A tryptophan on a β-strand, with two phenylalanines nearby, gave an aromatic character to the site studied here on the DUF2917 domain-containing protein from Roseateles. The binder was a 113-residue nanobody, numbered sequentially rather than by an antibody scheme. All structures and outcomes were computed, so statements about binding describe modelled interfaces that no experiment has tested.

Target sequence: MDSTITRTEITALPGSQRQQLELPASAASQLLKLRPGQRLLVQVSQGCLWLTRDGHLDDIFLPRGAQLQLQQAGNYRLGAFGPADAAVITSAL

Starting nanobody: QVQLQESGGGLVQPGGSLRLSCAASGTFSRNSLLGWYRQAPGKERELVASIAASGVTAYAESVEGRFTISRDNVKNTLYLQMNSLKPEDTAMYYCRDRYTDSWGQGTQVTVSS

The predicted pose of the binder on its target:
Amino acid sequence: MDSTITRTEITALPGSQRQQLELPASAASQLLKLRPGQRLLVQVSQGCLWLTRDGHLDDIFLPRGAQLQLQQAGNYRLGAFGPADAAVITSAL
Amino acid sequence: QVQLQESGGGLVQPGGSLRLSCAASGTFSRNSLLGWYRQAPGKERELVASIAASGVTAYAESVEGRFTISRDNVKNTLYLQMNSLKPEDTAMYYCRDRYTDSWGQGTQVTVSS
């Protein structure tokens, strides 16, 4: 039984599924688990996004309006970067 | 788990300087986003400065140019150099590790004219 973190319920959706994540500047980071073979589009709708993948040195910073395709399996952490609240839209590809 | 402890607060005159330190009980994650926050009486806690493991920084507009955040990953210590202090900088200052969602206990900074 896989008891790893269930964050956004992204992993089992047929076709495109769009979800909005609120990332307040004061809140804990959100954990997003991407399984092998899964791909996600992350779009920043508000604020600036900090995104990192556990075990890797690649901090990614995206301003509002930017997007990023996640295609490598792993645990990602997402949060607001800077003083403003952030929000992102995730879409299964 | 990481425990955080601030130090370096105190009473200072306007225009003065202070350096805050935040010591971690363990090693910061290589993915840590660290920050200093402050809360003045009657106000909400606000981000002052943040620094990612890569060294990228962000500052609140009210402190940009006067405050400098830095981190020492060998000593597992976060710093905030505060110059040109103003009475409105008076607050309890907290360090935070956003990767683990850990907070320190806070250190008081009072800028008194």

The first trial combined V56L/R98I. In CDR2, V56 lay against the target's F61 and F81, while R98 in CDR3 hydrogen-bonded to target A27, A80 and S29. The pair scored above the starting design and was kept. L56 retained both phenylalanines, I98 only grazed S29 and W50, and binder Y99 gained contact with W50 while losing its packing against D54. Framework Y37 also reached target S26. The arginine's hydrogen bonds thus appeared dispensable, although neither substitution could be credited alone.

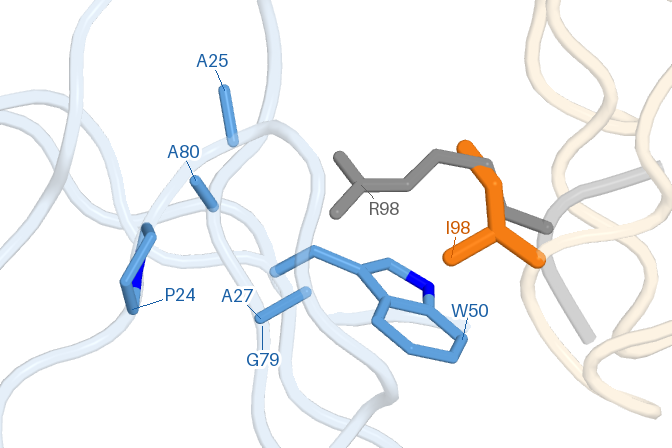
R98I near target A27, W50 and A80, with the old side chain gray, the new one orange and target residues blue. Here and below, any dashes link polar atoms that lie close in one sampled model; a bond that most other predictions lack is treated as absent in the text.

Next came L33Y in CDR1, where leucine rested against target W50 and F81. The modelled interface improved, and the tyrosine was carried forward. It preserved both contacts and added a hydrogen bond to the backbone of G82, suggesting that a ring with a polar tip suited this aromatic patch and its exposed main chain.

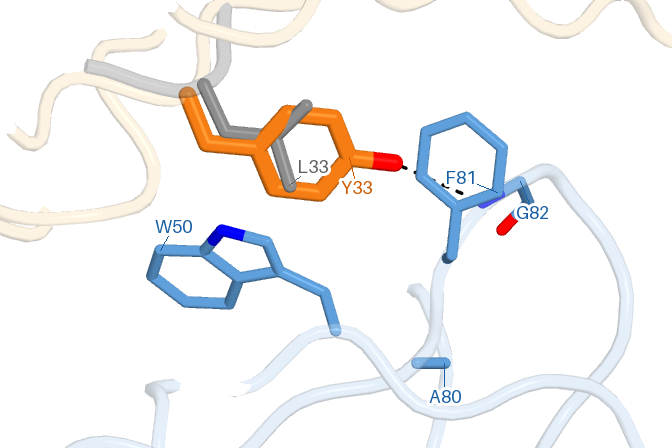
L33Y beside target W50, F81 and G82.

Y33T/T100D replaced that tyrosine together with a CDR3 threonine at the fringe of target R7. This variant scored far below the best design so far and could not be placed reliably on the target. Threonine was probably too short to span W50, F81 and G82, but the new aspartate may have contributed.

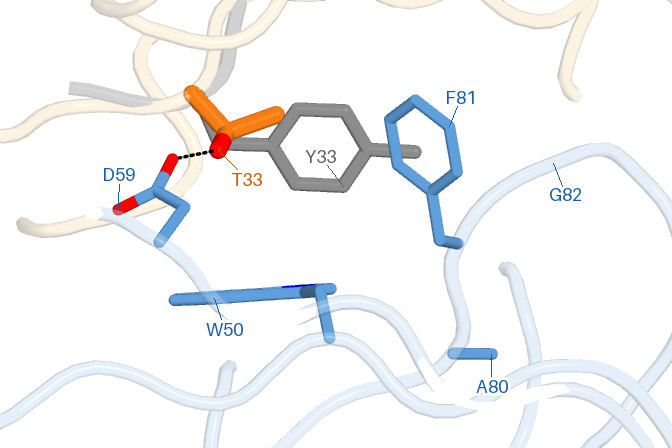
Y33T with target W50, F81 and G82.

N31T altered a CDR1 asparagine that hydrogen-bonded to target T52 and to the backbone of G55 and H56. The variant was predicted to bind more weakly. T31 merely leaned on L57, presumably because its short, branched side chain could not reproduce the donor and acceptor geometry of an amide.

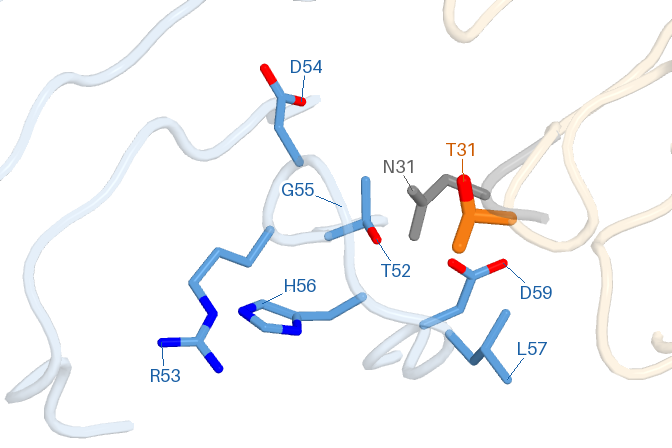
N31T among target T52, G55, H56 and L57.

In A53E/Y99V, the CDR2 alanine had been marginally in touch with target D59, whereas the CDR3 tyrosine had lain against W50, T52 and R77 and hydrogen-bonded to D54. The pair underperformed badly in silico, yielding no dependable complex. Charge repulsion from D59 and loss of the tyrosine's reach were both plausible causes.

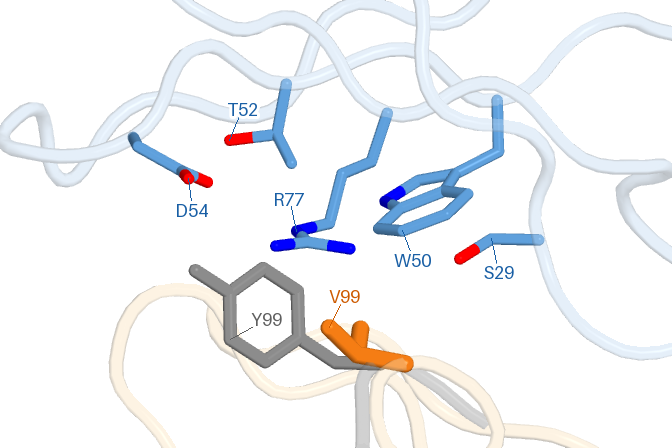
Y99V with target W50, T52, D54 and R77.

R30V/A58L changed a CDR1 arginine resting on target L57 and a CDR2 alanine set against F81. The modelled interface deteriorated sharply, and no binding mode emerged with confidence. Leucine may have crowded F81, though this trial could not separate the two effects.

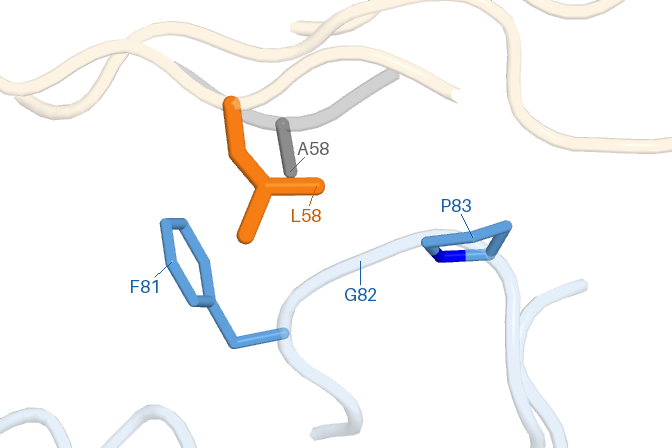
A58L next to target F81, G82 and P83.

S32T added a methyl group to a CDR1 serine that only brushed target D59. It scored below the best design so far. T32 remained just as peripheral, and binder Y33 even gained a hydrogen bond to the backbone of A80, so the contacts did not explain the decline.

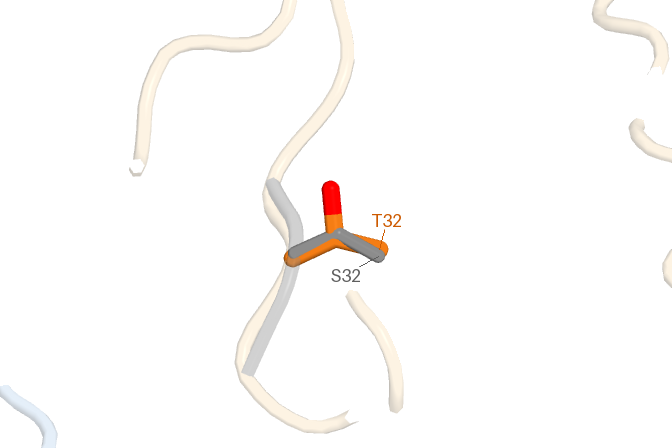
S32T, with no target residue close enough to be drawn.

Y59W enlarged a CDR2 tyrosine that skimmed target P83. Predicted binding was much weaker. The nanobody adopted a different pose, with W59 against target L41, Q67, L68 and Q69 and hydrogen-bonded to Q67. These contacts belonged to another surface and apparently did not compensate for the original arrangement.

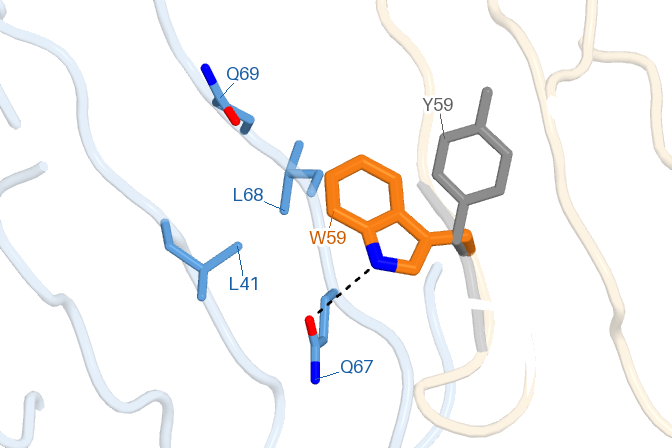
Y59W near target L41, Q67, L68 and Q69, with the old binder laid onto the new pose.

Y99R exchanged the tyrosine contacting target W50, T52, D54 and R77 for a long cationic residue. The variant underperformed in silico. Arginine kept only W50 and formed no salt bridge with D54, perhaps because a flexible chain fitted less well than a ring, or because target R77 repelled it.

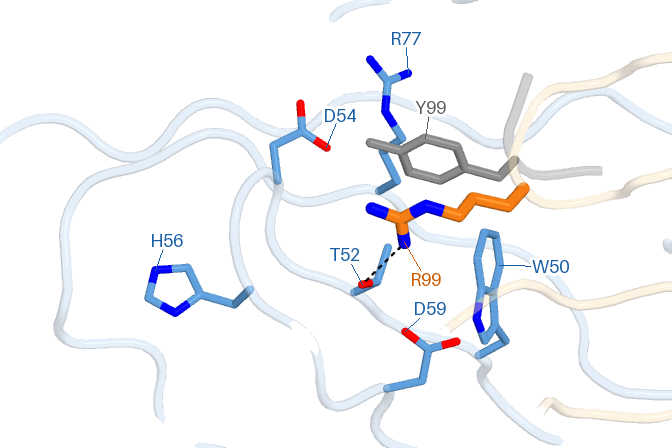
Y99R among target W50, T52, D54 and R77.

With Y33M, the binder gave up the ring that touched target W50 and F81 and hydrogen-bonded to G82. The modelled interface deteriorated. Methionine held both aromatic partners and reached F61 as well, but lost the hydrogen bond. Together with the original leucine, this suggested that hydrophobic contact alone was worth less here than a hydroxyl-bearing ring.

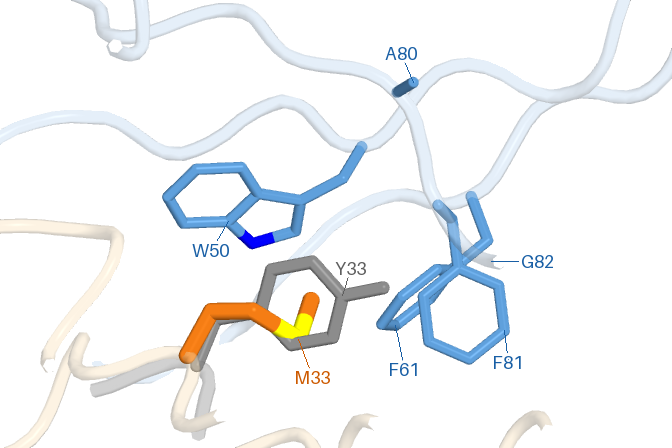
Y33M with target W50, F61, F81 and G82.

Y99I placed a branched aliphatic residue where tyrosine had bridged target W50, T52, D54 and R77. It scored far below the best design so far. Only the W50 contact survived, and binder N31 and R96 lost their hydrogen bonds to the backbone of H56 and A27, respectively. As with arginine, reaching W50 seemed insufficient, and the tyrosine may also have steadied neighbouring interactions.

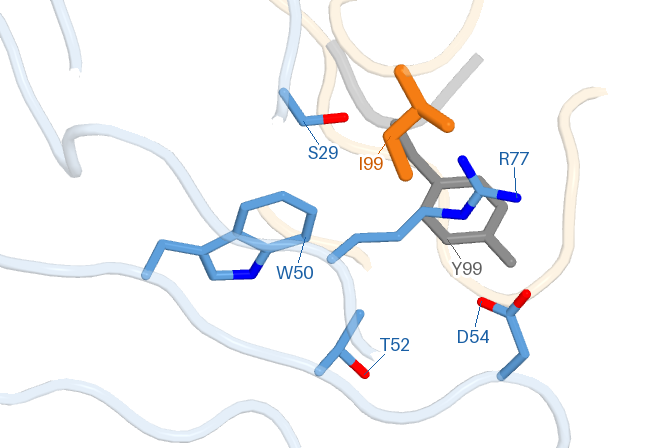
Y99I beside target W50, T52, D54 and R77.

Y33W/A58I enlarged two binder residues that both contacted target F81, the tyrosine also engaging W50 and G82. The pair was predicted to bind far more weakly, and its placement was uncertain. Overcrowding around F81 would fit both this result and the earlier pair containing A58L, but neither trial isolated position 58.

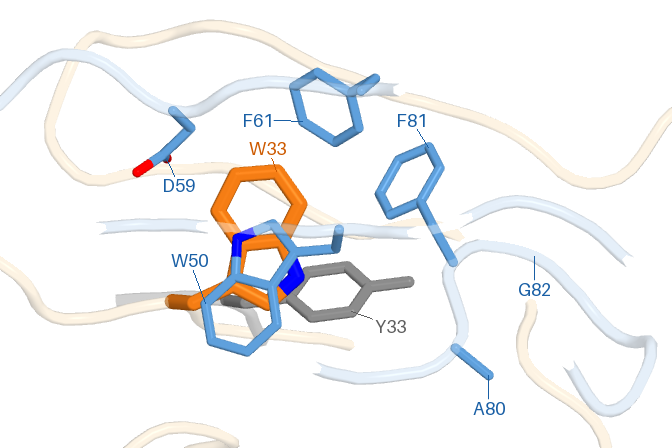
Y33W with target W50, F61, F81 and G82.

D101G removed a CDR3 carboxylate that sat against target A28. The variant outperformed the best design so far in silico and replaced it. Glycine scarcely met A28, but binder R96 now lay against that residue, Y33 hydrogen-bonded to the backbone of A80, and the S54 backbone bonded to target D59. The Y37 contact with S26 and the R96 bond to A27 were lost. Removing a charge from a nonpolar contact, or freeing the loop, may have let the interface settle.

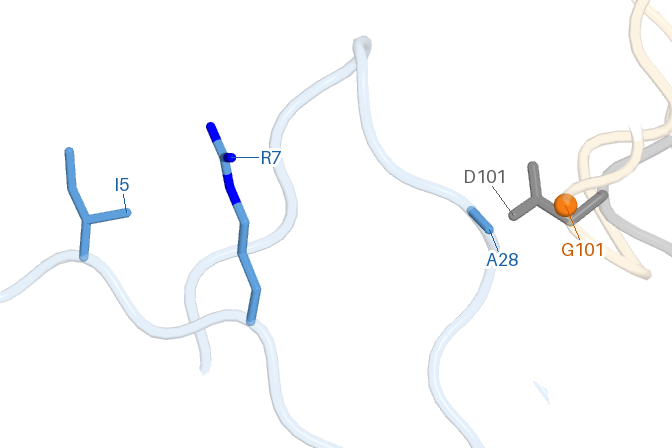
D101G near target I5, R7 and A28.

R30V/L56V revisited the arginine on target L57 and restored the original valine against F61 and F81. The pair was predicted to bind more tightly and was retained. Both valines kept their predecessors' partners, binder N31 gained contact with target D54, and binder S54 added a hydrogen bond to D59, while the Y33 bond to A80 and the Y99 contact with T52 disappeared. Compact hydrophobic residues seemed adequate at both positions, though their contributions were not separated. Tolerance of V30 here made A58L the likelier cause of the earlier R30V/A58L result.

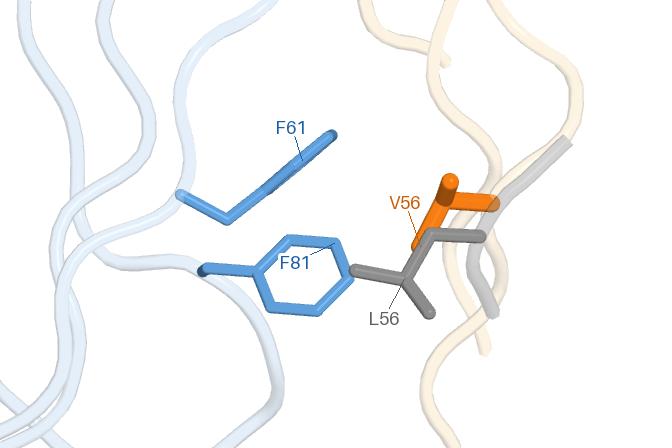
L56V against target F61 and F81.

Y33D/Y99I replaced two tyrosines at once. Y33 still engaged target W50, F81 and G82, while Y99 now lay against R77 and hydrogen-bonded to D54 and, through its backbone, to R7 and S29. The modelled interface deteriorated severely, leaving no credible pose. Y99I had already been costly alone, and a carboxylate facing the aromatic patch probably added to the damage.

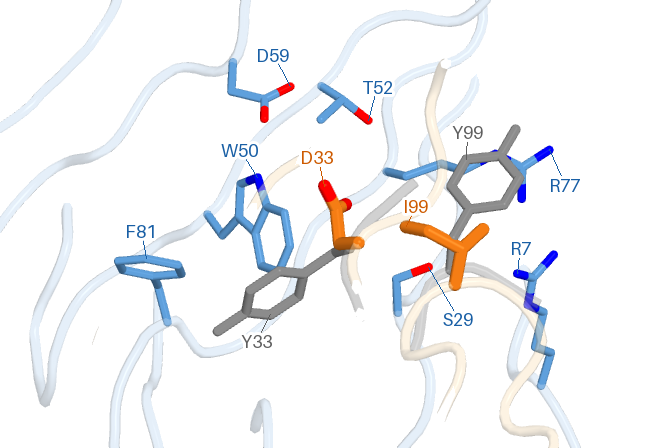
Y33D/Y99I with target S29, W50, R77 and F81.

S50L introduced bulk at a CDR2 serine in glancing contact with target G82. It scored far below the best design so far, and the complex could not be modelled with confidence. The serine's sparse contacts may have concealed a tight space that leucine could not enter.

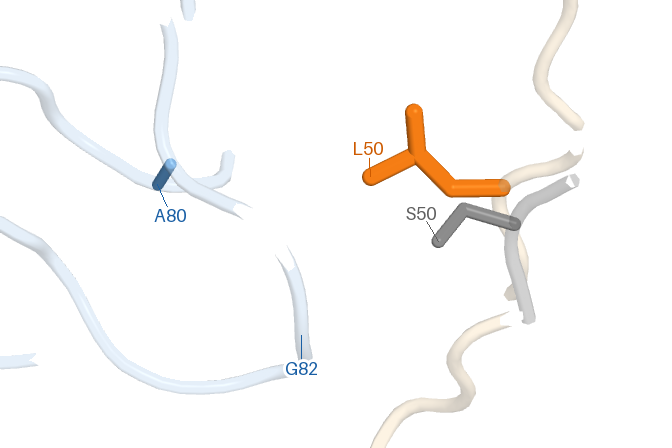
S50L beside target A80 and G82.

The best design overall therefore carried R30V/L33Y/R98I/D101G. It scored far above the starting nanobody, and its interface was predicted with confidence.

Final nanobody: QVQLQESGGGLVQPGGSLRLSCAASGTFSVNSYLGWYRQAPGKERELVASIAASGVTAYAESVEGRFTISRDNVKNTLYLQMNSLKPEDTAMYYCRDIYTGSWGQGTQVTVSS

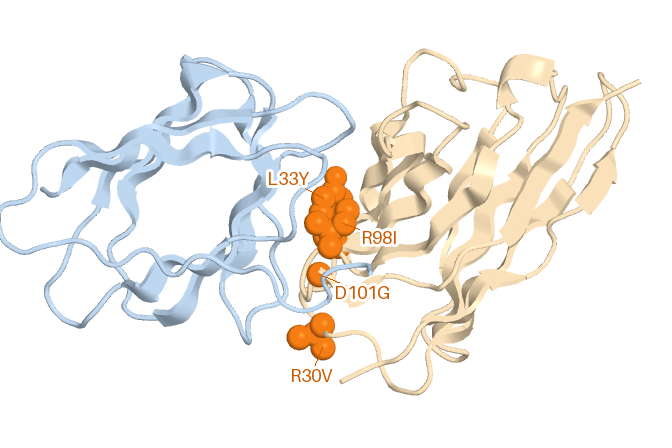
The final complex, with the target pale blue, the binder pale orange and side chains differing from the start as orange spheres.

Taken together, the predictions favored a binder that covered the target's aromatic patch and hydrogen-bonded along its borders. Three binder positions stood out: tyrosine at 33, spanning W50 and F81 and bonding to G82; asparagine at 31, engaging T52 and the R53 to H56 backbone; and tyrosine at 99, linking D54 and R77. Around them, the preferred design used valines at 30 and 56 against L57 and the phenylalanines, isoleucine at 98 beside A28, and glycine rather than aspartate at 101. The models argued against replacing either tyrosine or the asparagine with the residues tried, against enlarging binder S32, S50 or Y59, and, less certainly, against bulk at 58 or an acidic residue facing target D59.